Engineer: The starting design is a nanobody against PRTRC system protein C from Betaproteobacteria. How does it sit?

Target sequence: MKTETLIREFRYNGAKLADPSPTFSLQQVRDFYGNTYPEIVNAEIEGPEVAGNRNVYTFRRAVGTKG

Starting nanobody: QVQLVETGGGLVQPGGSLRLSCTASGYTLDYYEDNWVRQAPGKGLEWLSGIYSRNGKKYYVDSVKGRFTISRDNAKNTLYLQMNSLQPDDTAVYFCARIEVSPSGKSTSVYWGQGTQVTVSS

Computed backbone of the complex, before any changes:
Amino acid sequence: MKTETLIREFRYNGAKLADPSPTFSLQQVRDFYGNTYPEIVNAEIEGPEVAGNRNVYTFRRAVGTKG
Amino acid sequence: QVQLVETGGGLVQPGGSLRLSCTASGYTLDYYEDNWVRQAPGKGLEWLSGIYSRNGKKYYVDSVKGRFTISRDNAKNTLYLQMNSLQPDDTAVYFCARIEVSPSGKSTSVYWGQGTQVTVSS
């Protein structure tokens, strides 16, 4: 049985971020955008949420750190 | 849409230098970052350096700081990577990649060149 792979989609601060390479891990995608969006490197990775033929991952700033 | 073409790869001895070029053609947005990324044989992609279009701010991974210099000639729409003190473990296919941010800020696009081979060997 062949493996079905959904297309990855990334979101950050309401922006839709292109997947730079299908071979990048989720953390590598986040870090790749780190010069364009400096605070993304500290974001938590949420998802996937399935939407049609896509797995949607959201990079979301960490909820306030108390320490 | 943007097309990227790398040139300048080749064979060099350890300790040598090469300068890679990446020429962009097509529509250019105000907000983009150009990047150099490499892939050594049998390895994954490794980001090396980036330069932001608006302010020219430059970034490097620690392993290449002091040896590699990124620069950009905006008039020629060309990205450069000056690589000095090359060693055998710098052997890889080197790619340029551009991240463009849409004018609204609501989306990005990523474009890749075809890559250029750099081989460092005695």

Analyst: Structures and outcomes here are all computed predictions, not measurements. Numbering runs sequentially along each chain rather than by an antibody scheme.

The binder's CDR3 pairs backbone to backbone with target Lys16 through Lys106 and Thr108, while its Ile99 rests on target Phe32 and Tyr33 in a helix. Further along that helix, binder Glu33 hydrogen bonds to target Asn35 and Thr36. The binder's Leu45, Trp47, Val110 and Trp112 cover a patch including target Pro20, Phe24 and Phe32.

Engineer: What does mutating binder serine 107 to tyrosine in CDR3 do?

Analyst: It is expected to hurt badly. Ser107 only grazes target Ala15 and Lys16, and the variant has no reliable pose. The position lies between two residues that pair with the target strand, so a large ring may disturb that pairing.

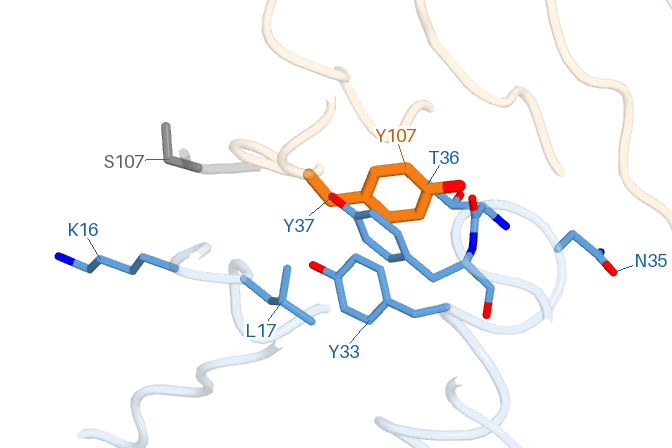
Serine 107 to tyrosine is overlaid on the earlier pose, with the old side chain gray, the new one orange and target residues including Lys16, Leu17 and Tyr37 blue. Here and below, any dashes link polar atoms that lie close in one sampled model; a bond that most other predictions lack is treated as absent in the text.

Engineer: And lysine 106 to aspartate with threonine 108 to glutamine?

Analyst: That pair is far inferior by the score, with no dependable placement. Besides pairing with the strand, binder Thr108 nestles against target Leu17, Tyr33 and Tyr37 and hydrogen bonds to Tyr33 and the Ala18 backbone. Glutamine may be too long there, though the charge reversal could also matter.

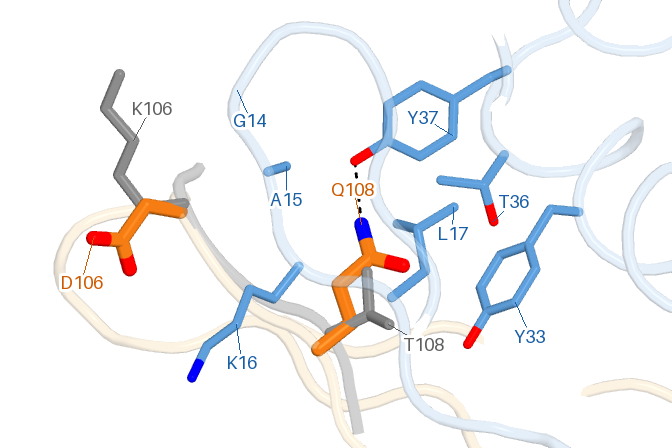
Lysine 106 to aspartate and threonine 108 to glutamine appear with target Lys16, Leu17 and Tyr33.

Engineer: What about glutamate 33 to serine in CDR1, with threonine 108 to valine?

Analyst: This is expected to hurt greatly, and the pose becomes uncertain. Valine keeps threonine's shape but lacks its hydroxyl, while serine may fall short of target Asn35 and Thr36. Either loss could be responsible.

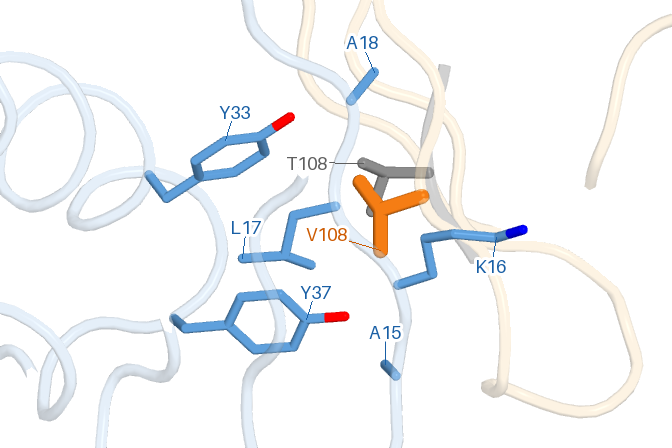
Threonine 108 to valine is shown among target Leu17, Ala18, Tyr33 and Tyr37.

Engineer: Suppose we take glutamate 33 to glutamine, plus lysine 57 to arginine and lysine 58 to isoleucine in CDR2?

Analyst: The combination is superior by the score and becomes the running best. Binder Gln33 hydrogen bonds to the backbone of target Phe32, Asn35 and Thr36, plausibly because an amide can donate to carbonyls where glutamate cannot. Neither lysine has a steady contact, whereas Arg57 bonds to the target Asn35 backbone and leans on Pro38, and Ile58 brushes Asn35. No single mutation can take the credit.

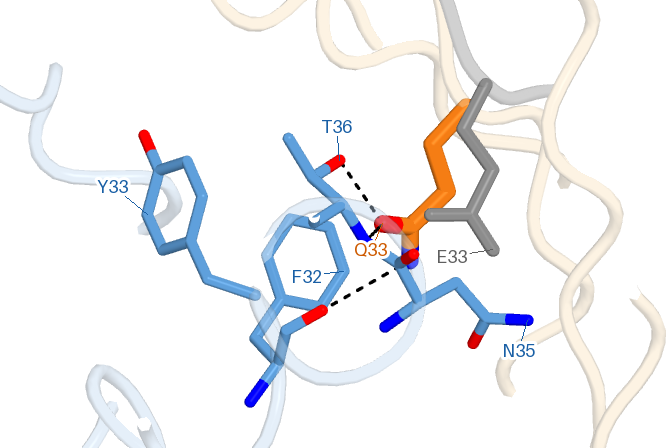
Glutamate 33 to glutamine is shown beside target Phe32, Asn35 and Thr36.

Engineer: With those three carried forward, how does lysine 106 to proline fare?

Analyst: By the score it is far inferior, and no clear pose emerges. Binder Lys106 shares a backbone hydrogen bond with target Lys16. Proline lacks an amide hydrogen and restricts the backbone, which probably spoils the pairing.

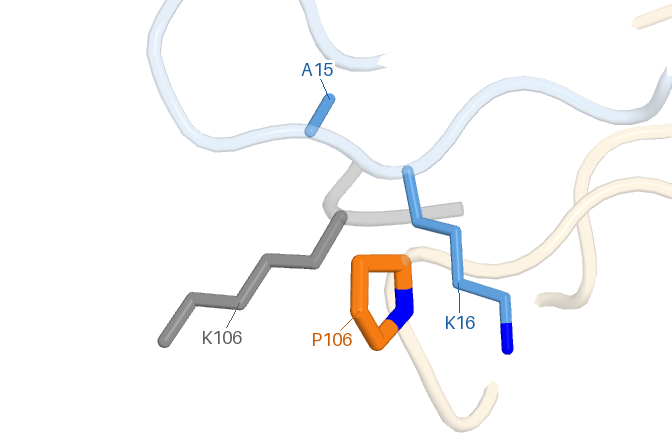
Lysine 106 to proline appears next to target Ala15 and Lys16.

Engineer: What happens with isoleucine 99 to glutamine in CDR3?

Analyst: The mutation is expected to hurt severely. Binder Ile99 lies against the rings of target Phe32 and Tyr33, where a polar amide is probably costly to bury. The variant cannot be placed with confidence.

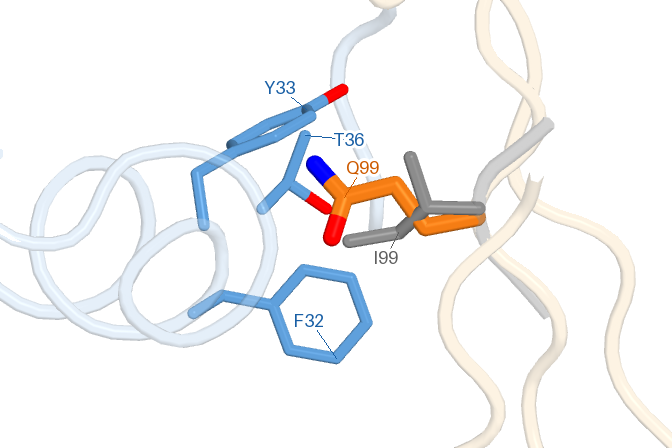
Isoleucine 99 to glutamine is overlaid on the earlier pose near target Phe32, Tyr33 and Thr36.

Engineer: And glutamine 33 to leucine with isoleucine 99 to asparagine?

Analyst: This trial is far inferior by the score, without a trustworthy pose. Leucine cannot make Gln33's side-chain hydrogen bonds to the target helix, and asparagine brings polarity to the aromatic patch. Both look mismatched, but their effects are not separated.

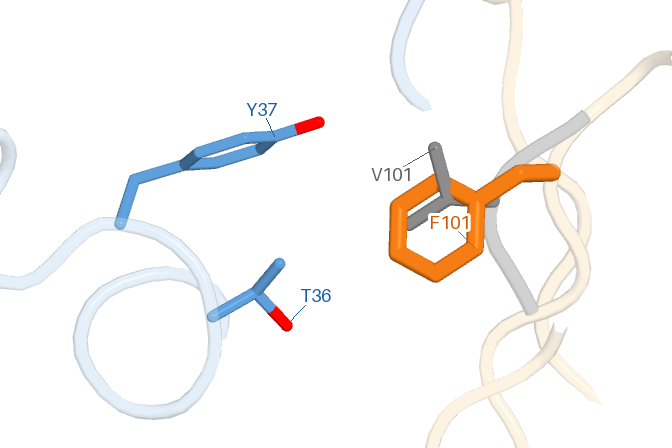
Valine 101 to phenylalanine is shown with target Thr36 and Tyr37.

Engineer: Taking that same running best, what does valine 101 to phenylalanine in CDR3 do?

Analyst: It is expected to hurt a great deal, leaving the placement unresolved. Binder Val101 only skims target Thr36 and Tyr37. A ring may crowd them or reshape the loop, a different likely problem from the mismatched polarity at binder positions 33 and 99.

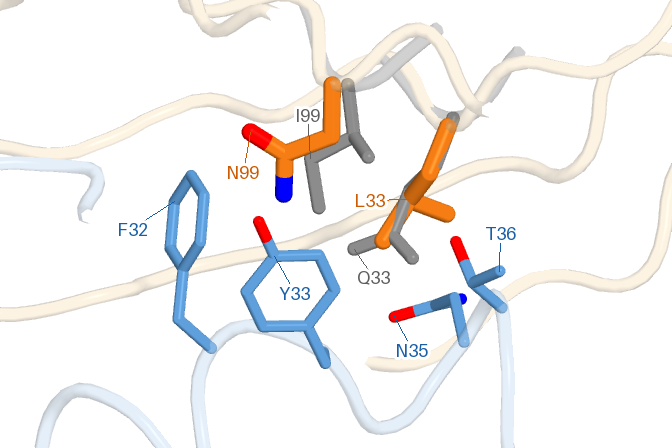
Glutamine 33 to leucine and isoleucine 99 to asparagine are overlaid on the earlier pose near target Phe32, Tyr33 and Asn35.

Engineer: How about tyrosine 59 to glutamate in CDR2?

Analyst: It is expected to help, and it joins the running best. Both side chains rest against target Asn35, so the contacts do not explain the gain.

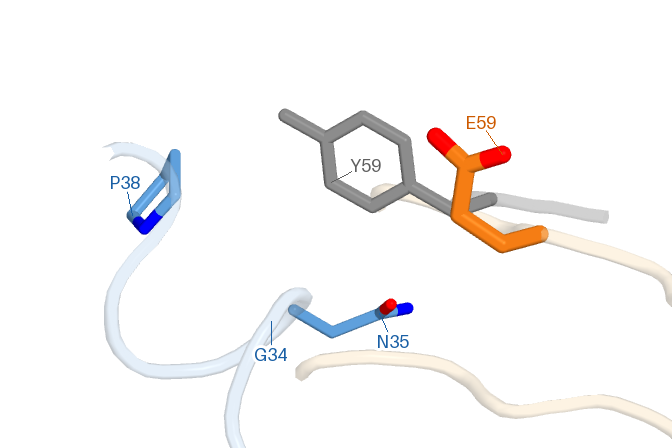
Tyrosine 59 to glutamate appears with target Gly34, Asn35 and Pro38.

Engineer: What does serine 107 to alanine do?

Analyst: Alanine is far inferior by the score and yields no reliable pose. Ser107's faint contact with the target strand does not explain this. Since tyrosine also fares badly, bulk alone cannot be the reason, and the serine may instead support the loop's shape.

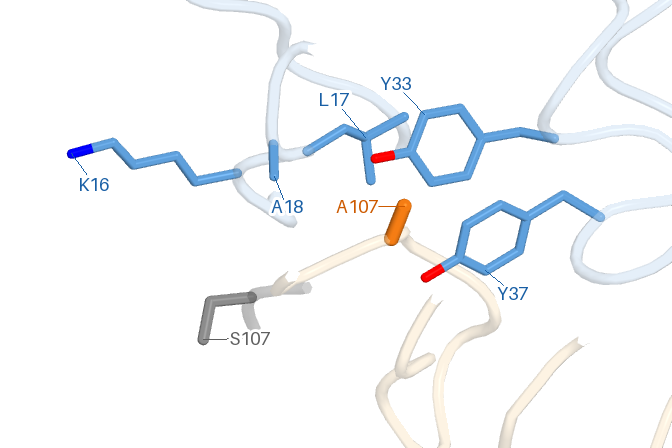
Serine 107 to alanine is overlaid on the earlier pose beside target Lys16, Leu17 and Ala18.

Engineer: And arginine 57 to lysine, isoleucine 99 to leucine and lysine 106 to isoleucine together?

Analyst: They are expected to hurt substantially. Binder Lys57 only grazes target Asn35 and Pro38, losing arginine's hydrogen bond and packing. Leu99 still meets target Phe32 and Tyr33 and adds Thr36, while Ile106 keeps the backbone bond to target Lys16. The visible loss is at position 57, but any of the three could contribute.

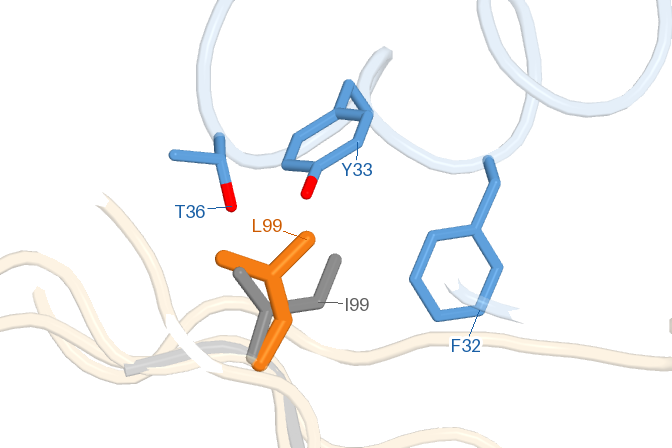
Isoleucine 99 to leucine is shown against target Phe32, Tyr33 and Thr36.

Engineer: What about arginine 57 to leucine, with valine 110 to asparagine in CDR3?

Analyst: The result is far inferior by the score, and its pose is uncertain. In the running best, Val110 sits on target Pro20, a nonpolar ring that probably suits asparagine poorly. Replacing Arg57 may also disturb the contacts with target Asn35 and Pro38.

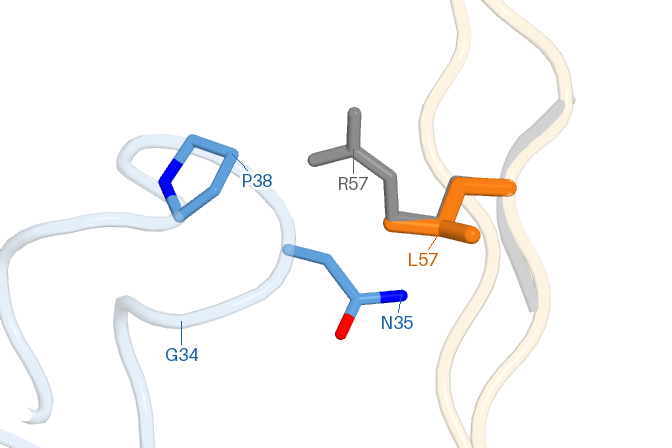
Arginine 57 to leucine is overlaid on the earlier pose near target Gly34, Asn35 and Pro38.

Engineer: How does glycine 50 to leucine in CDR2 turn out?

Analyst: It is expected to hurt heavily. The backbone of binder Gly50 hydrogen bonds to target Asn35, and such a close approach may leave no room for leucine. No convincing pose remains.

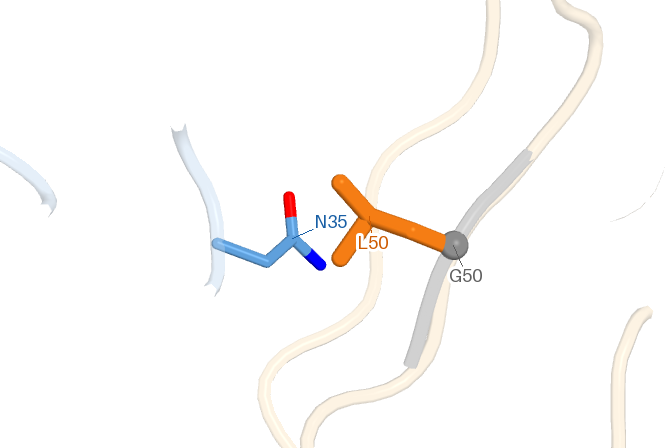
Glycine 50 to leucine is overlaid on the earlier pose beside target Asn35.

Engineer: And glutamate 59 to aspartate?

Analyst: The two are about level by the score, so Glu59 stays. The shorter aspartate scarcely reaches target Asn35, suggesting that glutamate's packing there matters little.

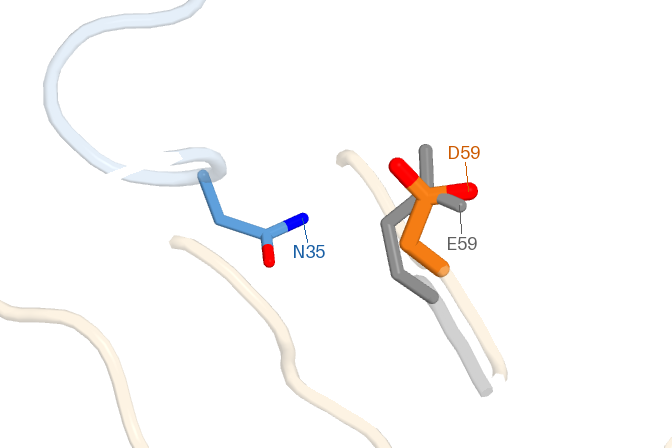
Glutamate 59 to aspartate appears next to target Asn35.

Engineer: What does glutamine 33 to histidine do?

Analyst: Histidine is far inferior by the score. It touches target Asn35 and still hydrogen bonds to Thr36, but glutamine's bonds to the Phe32 and Thr36 backbone disappear. Binder Tyr52 also loses contact with target Asn35 and Thr36, although binder Arg57 gains a bond to the Asn35 backbone. The ring apparently cannot reproduce the amide's geometry.

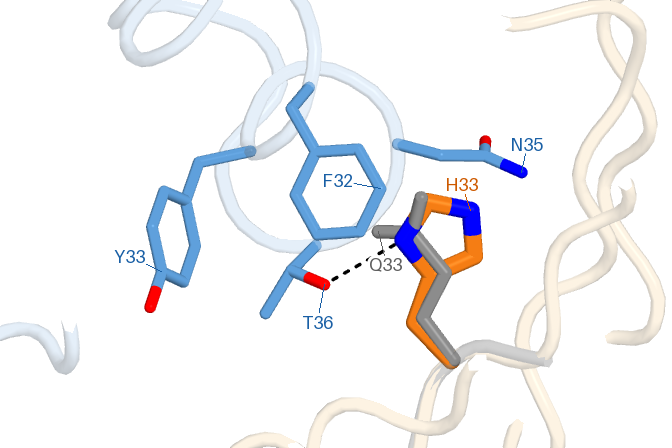
Glutamine 33 to histidine is shown with target Phe32, Asn35 and Thr36.

Engineer: How about tyrosine 31 to asparagine in CDR1?

Analyst: This mutation is expected to help and is carried forward. Neither residue touches the target steadily, so the contacts offer no explanation.

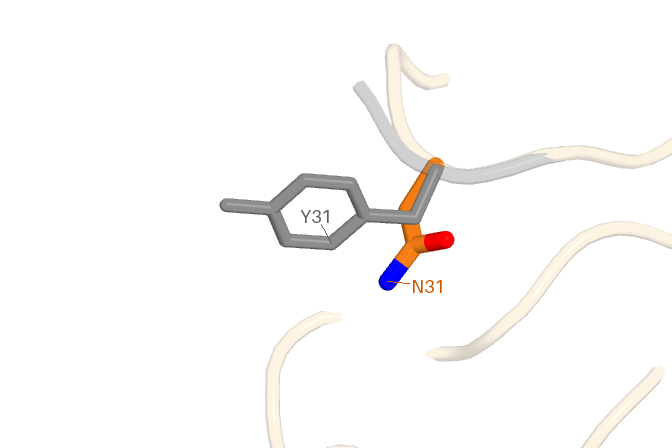
Tyrosine 31 to asparagine is shown with no target residue close enough to draw.

Engineer: And glycine 50 to serine with arginine 57 to threonine?

Analyst: Superior by the score, this pair enters the running best. Binder Ser50 hydrogen bonds to target Asn35 through its side chain, where glycine uses its backbone. Thr57 keeps a backbone bond and packing with the same asparagine but gives up target Pro38. Elsewhere, binder Glu59 and Val110 lose their packing on target Asn35 and Phe32, respectively. Small polar residues may fit well here, though neither mutation is tested alone.

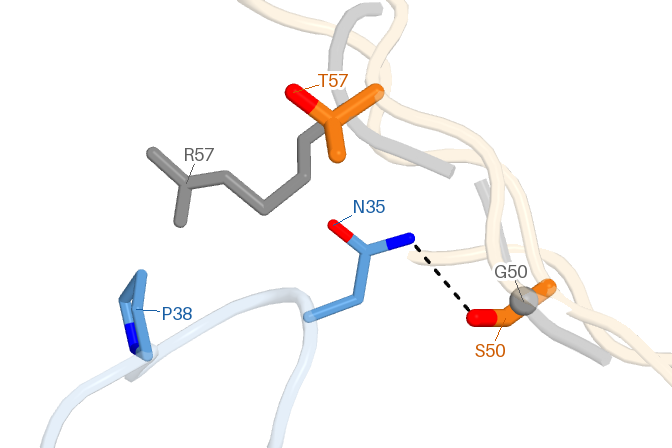
Glycine 50 to serine and arginine 57 to threonine appear with target Asn35 and Pro38.

Engineer: What about isoleucine 58 to lysine with valine 110 to glutamate?

Analyst: Together they are expected to hurt sharply, and the pose is unreliable. Binder Ile58 only brushes target Asn35, whereas Val110 lies on target Pro20. Placing a charge against that ring seems the likelier cause, but the trial does not isolate it.

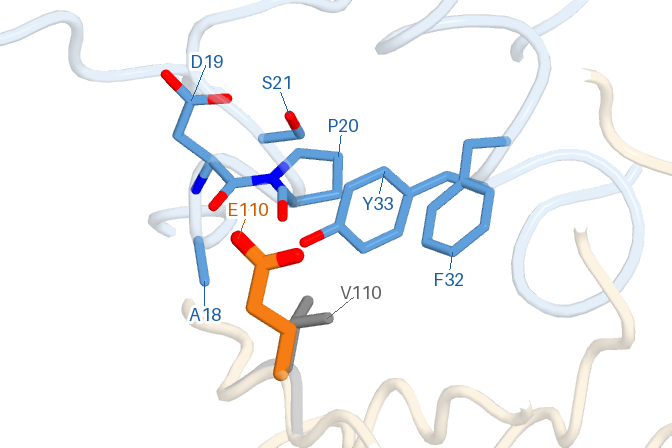
Valine 110 to glutamate is overlaid on the earlier pose near target Asp19, Pro20 and Phe32.

Engineer: Which design is best overall?

Analyst: It carries tyrosine 31 to asparagine, glutamate 33 to glutamine, glycine 50 to serine, lysine 57 to threonine, lysine 58 to isoleucine and tyrosine 59 to glutamate. It is far superior to the start by the score, with a confidently predicted interface.

Its sequence is: QVQLVETGGGLVQPGGSLRLSCTASGYTLDNYQDNWVRQAPGKGLEWLSSIYSRNGTIEYVDSVKGRFTISRDNAKNTLYLQMNSLQPDDTAVYFCARIEVSPSGKSTSVYWGQGTQVTVSS

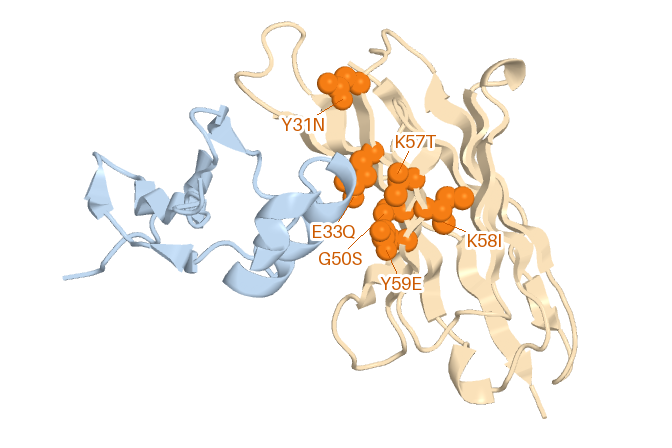
The whole final complex shows the target in pale blue and the binder in pale orange, with side chains that differ from the start as orange spheres.

Engineer: What does this target want from a binder?

Analyst: The predictions favor hydrogen bonding around target Asn35 and Thr36, with glutamine at binder position 33 and the small polar pair Ser50 and Thr57. They favor nonpolar cover nearby: binder Ile99 on target Phe32 and Tyr33, binder Val110 on target Pro20, and the framework's Leu45, Trp47 and Trp112 alongside. At target Lys16, they favor backbone pairing through binder Lys106 and Thr108, with Ser107 between them. Binder Asn31 and an acidic residue at 59 are also preferred, for unclear reasons.

They disfavor bulk at binder positions 50 and 101, proline at 106, histidine at 33, alanine or tyrosine at 107, and polar residues at 99 and probably 110. A light contact, as at 101 or 107, does not mean a position is free to change.